Student: The target is a bacterial 3-hydroxyacyl-ACP dehydratase: MSILIEEVSLAAVTNVTIDEKGRHSRTFRFPAGFVGFGGHFPDQAILPGVVQLVAAQNVAQNGPAADKVLKRVENAKFLLRIGPKEDVCVSCRFSQKGNETVAETRVECNRGVAALFNLVYSTGSEES

The starting minibinder is: MNMKNLLKIFLKMAKDMDKEEMSEEDYYLQLEFLVGAGALKAEEEDVEDVIEEFREWLEKILN

Tutor: All structures and binding changes here come from a model's predictions, with nothing measured.

Student: The binder's L6, in its first helix, grazes the target's I5, L53, V54 and L70. What does L6→I do?

Tutor: Little change in binding is expected, so the starting sequence remains the working design. Isoleucine rests against the target's I5 and V54, probably an even trade between similar hydrophobic side chains.

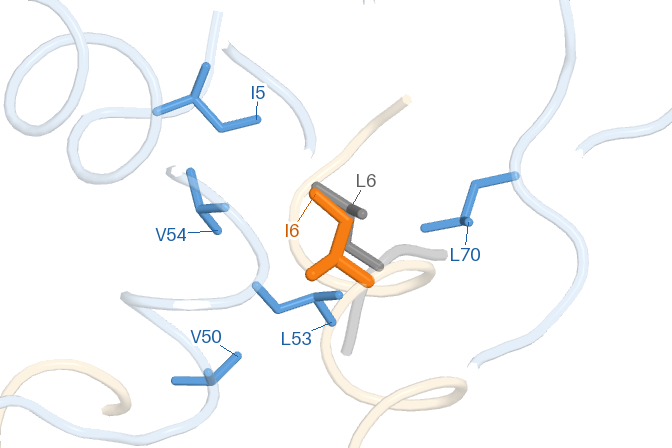
L6→I beside the target's I5, V50, L53, V54 and L70, with the old side chain gray, the new one orange and target residues blue. Here and below, any dashes link polar atoms that lie close in one sampled model; the text goes by what most predictions agree on, which may be fewer bonds.

Student: What about G36→L, at a loop glycine just brushing the target's P48?

Tutor: That is expected to help, and it joins the working design. The binder shifts, and leucine lightly touches the target's L4 and V50. The binder's M17 gains contact with target F78, while its F33 loses it. Added nonpolar surface may contribute, as may the repositioning.

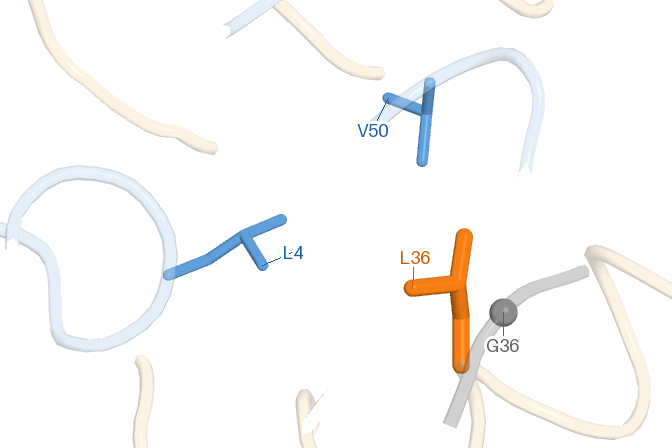
G36→L near the target's L4 and V50, with the old binder overlaid on the new pose.

Student: L6 now lies against the target's V54. How does L6→K fare?

Tutor: It is expected to hurt badly and is dropped. The model cannot place this mutant confidently, though burying a charge among hydrophobic residues is a plausible cause.

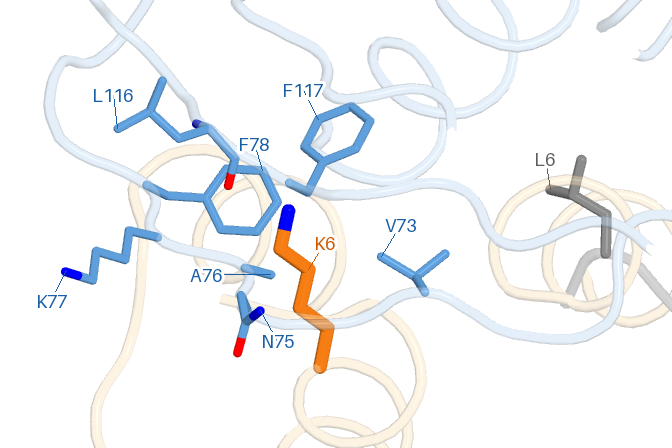
L6→K overlaid on the earlier pose, with the target's V73, N75, A76, K77, F78, L116 and F117.

Student: In the same helix, N5 hydrogen-bonds to the target's E127. And N5→L?

Tutor: The predicted effect is negligible, so N5 stays. Leucine gives up that bond and only skims the target's L70, suggesting the bond matters little.

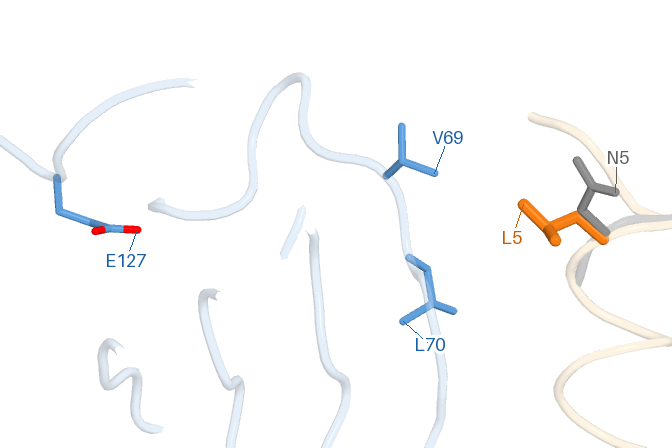
N5→L with the target's V69, L70 and E127.

Student: What if L36, lightly touching the target's L4 and V50, gets the swap L36→V?

Tutor: Binding is expected to hold steady, and leucine is kept. Valine nestles against the target's G36, P48 and V50, so a smaller hydrophobic residue seems to serve too.

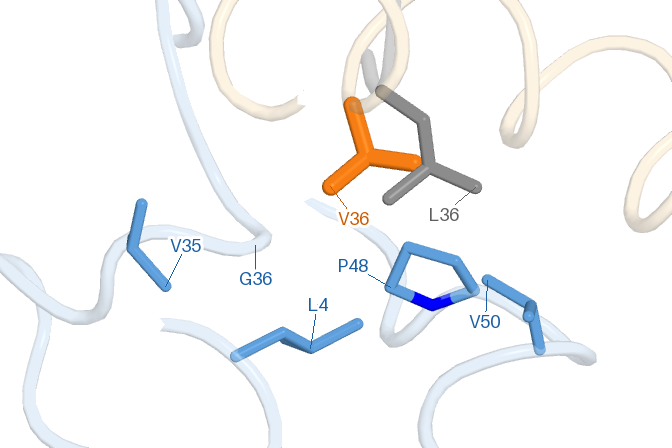
L36→V with the target's L4, V35, G36, P48 and V50.

Student: Take S23→D/E32→A. The loop residue S23 has no lasting target contact, and E32, in the second helix, leans on the target's P48.

Tutor: The pair is expected to make no real difference and isn't adopted. The binder's D23 and D26 both form salt bridges with target K77, while A32 meets target I46 and P48. Exposed salt bridges often add little, though the swaps could also offset each other.

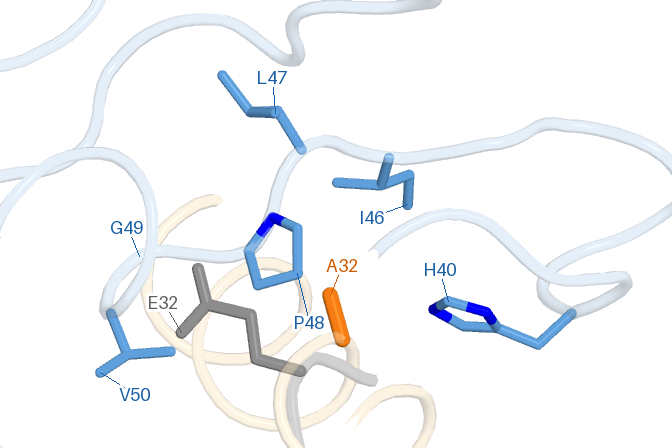
E32→A with the target's H40, I46, L47, P48, G49 and V50.

Student: Neither D26 in the second helix nor K41 in a loop steadily contacts the target. What comes of D26→E/K41→L?

Tutor: Together they are expected to help, and both enter the working design. E26 still has no steady partner, and L41 grazes the target's L4. The pose shifts, bringing the binder's Q30 against target K77 and F78, with a hydrogen bond to the F78 backbone. That seating may explain the gain, but neither swap can be credited alone.

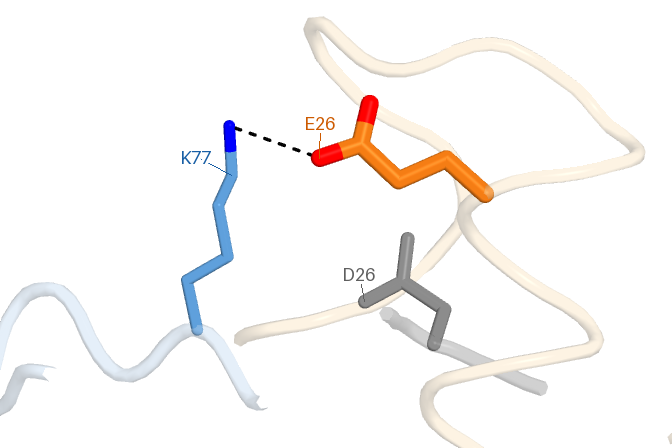
D26→E near the target's K77, with the old binder overlaid on the new pose.

Student: F33, in the second helix, touches the target's I46, F78, L80 and R81 and makes a backbone hydrogen bond with its G49. L36 sits on target V50. What about F33→L/L36→Y?

Tutor: This mutant is expected to hurt severely, so it is set aside. L33 keeps only target F78, and Y36 lies against target H40, I46 and P48. Losing the ring's broad contact may be the cost, but the tyrosine could share the blame.

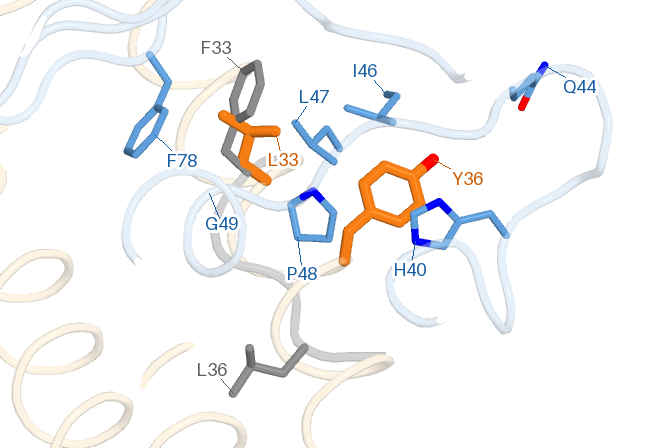
F33→L/L36→Y with the target's H40, Q44, I46, L47, P48, G49 and F78.

Student: F54, in the third helix, has no regular target contact. How about F54→V?

Tutor: Expect it to hurt a great deal, so F54 stays. Valine doesn't reach the target either, and direct contacts don't explain the result. Perhaps the ring supports the binder's own fold.

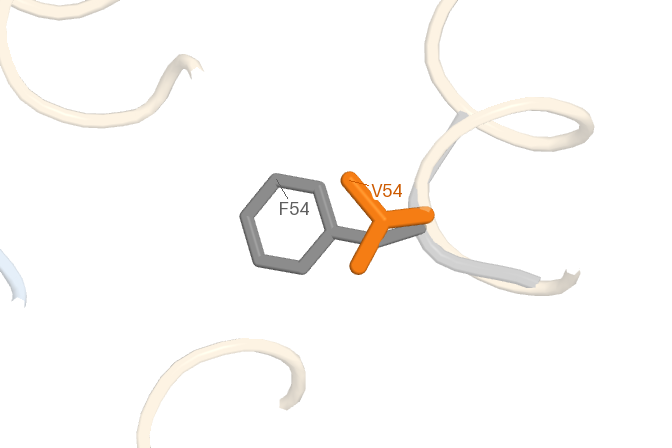
F54→V, with no target residue close enough to draw.

Student: And A37→S, at a loop alanine without a stable target contact?

Tutor: It is expected to hurt and is left out. Serine touches the target's V50 and hydrogen-bonds to the backbone of its G49 and V50. However, the binder's L6, F33 and L36 lose target V54, L80 and V50, respectively. The new bonds seem to come at the expense of hydrophobic packing.

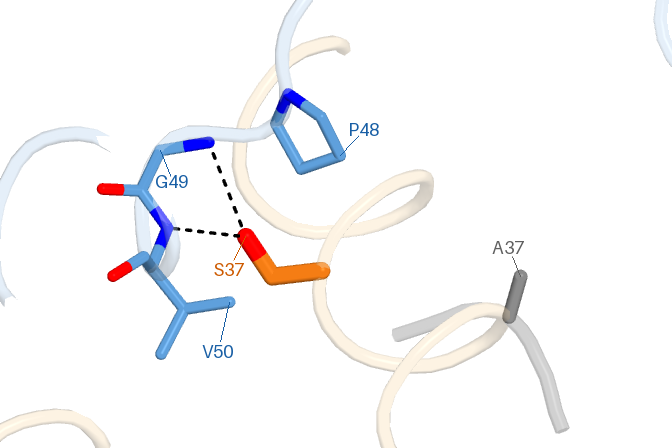
A37→S with the target's P48, G49 and V50, the old binder overlaid on the new pose.

Student: The loop residue M17 rests on the target's A76 and F78. What does M17→Y do?

Tutor: The swap is expected to hurt sharply, so methionine remains. No reliable pose emerges. A rigid ring may not fit where a flexible chain does.

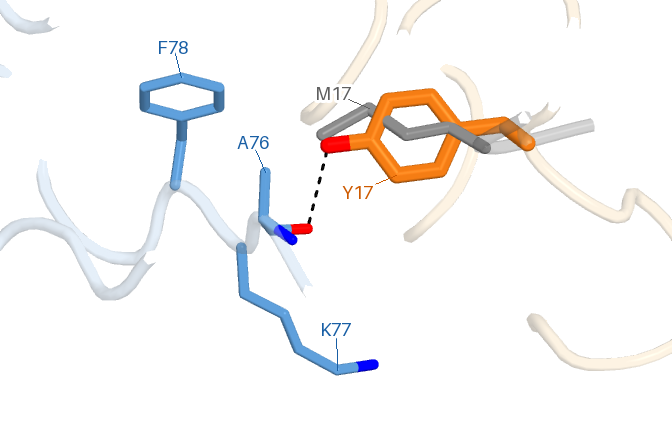
M17→Y with the target's A76, K77 and F78.

Student: A39, in a loop, just reaches the target's V35. What happens with A39→Q?

Tutor: Glutamine is expected to help and becomes part of the working design. It too only brushes that valine, so the contacts leave the gain unexplained.

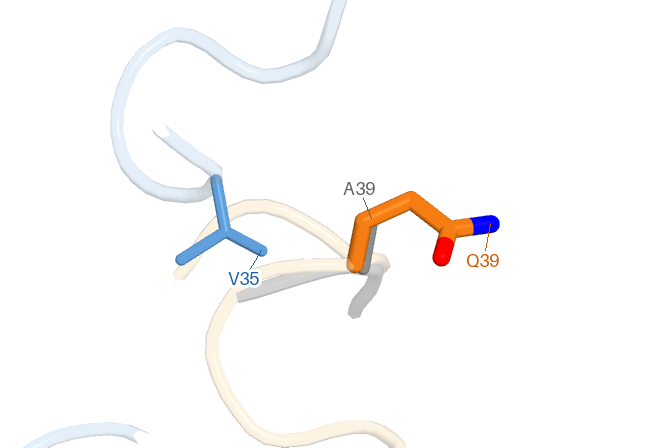
A39→Q beside the target's V35.

Student: With Q39 in place, A37 grazes the target's G38. How does A37→S fare here?

Tutor: In this background it is expected to hurt heavily, and alanine stays. Serine again bonds to the backbone of target G49 and V50, and the same hydrophobic contacts disappear, which supports the idea that it unsettles nearby packing.

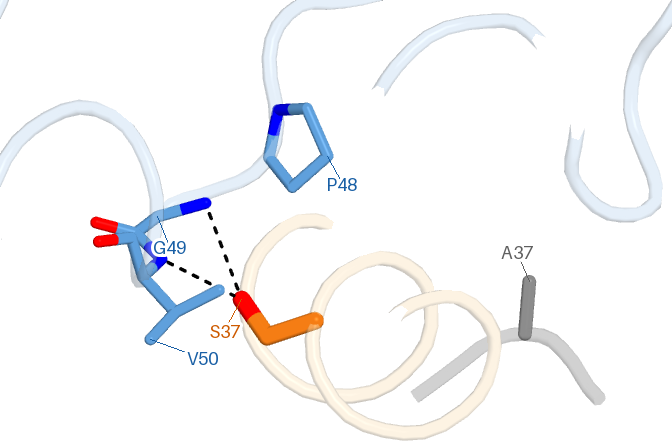
A37→S near the target's P48, G49 and V50, with the old binder superimposed on the new pose.

Student: Consider N5→K/L40→V. N5 now lacks a steady partner, while L40, in a loop, contacts the target's L4, V35 and P48.

Tutor: The combination is expected to hurt and isn't kept. K5 forms a salt bridge with target E126, while V40 holds target L4 and V35 but loses P48. Valine's shorter reach may be responsible, although neither swap is tested alone.

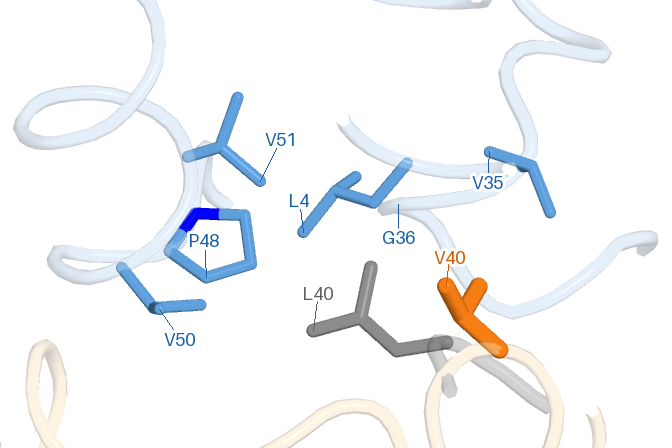
L40→V with the target's L4, V35, G36, P48, V50 and V51.

Student: What about L6→F/F33→L? L6 touches the target's L53 and V54, and F33 still spans its I46, F78, L80 and R81, bonding to G49.

Tutor: These swaps are expected to hurt greatly, leaving the working design unchanged. F6 adds target V50 and L70, but L33 touches only target G49 and F78, without the backbone bond. Both mutants with L33 fare poorly, which points toward that position without clearing F6.

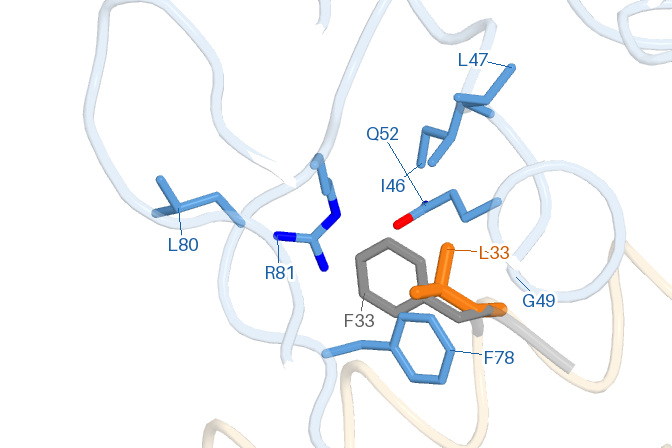
F33→L with the target's I46, L47, G49, Q52, F78, L80 and R81.

Student: And F33→H alone, starting from those same phenylalanine contacts?

Tutor: Histidine is expected to hurt substantially, so F33 remains. It meets the target's P48, G49 and F78 and hydrogen-bonds to the G49 backbone, but loses I46, L80 and R81. A smaller, more polar ring apparently cannot cover this largely hydrophobic patch.

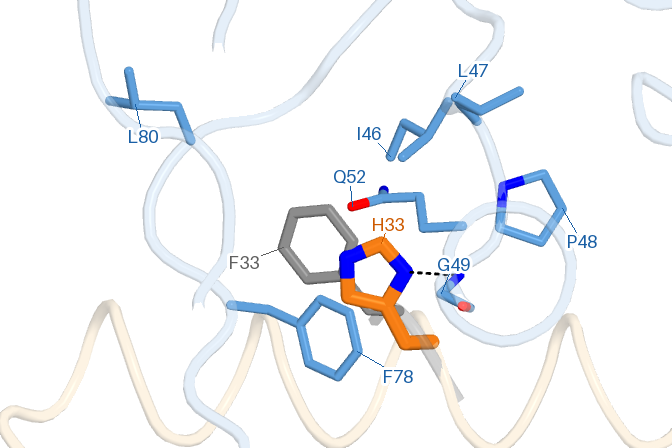
F33→H with the target's I46, L47, P48, G49, Q52, F78 and L80.

Student: Which design comes out best overall?

Tutor: The one carrying D26→E/G36→L/A39→Q/K41→L, with a confidently modelled interface and far better predicted binding than the start: MNMKNLLKIFLKMAKDMDKEEMSEEEYYLQLEFLVLAGQLLAEEEDVEDVIEEFREWLEKILN

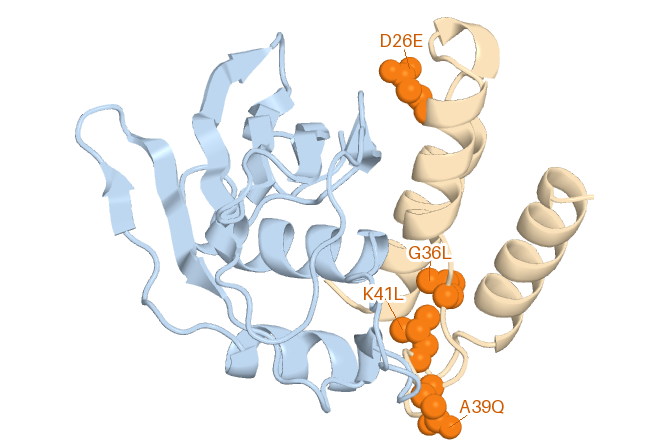
The final complex, with the target pale blue, the binder pale orange and side chains that differ from the start as orange spheres.

Student: So what does this target want from a binder?

Tutor: The predictions favor broad hydrophobic coverage. The binder's F33 covers target I46, F78, L80 and R81, with the flexible M17 on target A76 and F78. Position 6 suits leucine or isoleucine near target V54, while the binder's I9, F10 and M13, never varied, extend the surface across target V50, L53 and V73. Position 36 suits leucine or valine by target V50, and the binder's L40 reaches target L4, V35 and P48.

Among polar contacts, the binder's Q30 and E44 bond to the target's backbone, and its E26 and E32 pair with target K77 and R81, though extra salt bridges bring no evident gain. Q39 and the E26/L41 pair are favored for less obvious reasons.

On the binder, the predictions argue against lysine at 6, tyrosine at 17, a smaller or more polar residue at 33, serine at 37, and shrinking F54 to valine, even though it lies off the interface.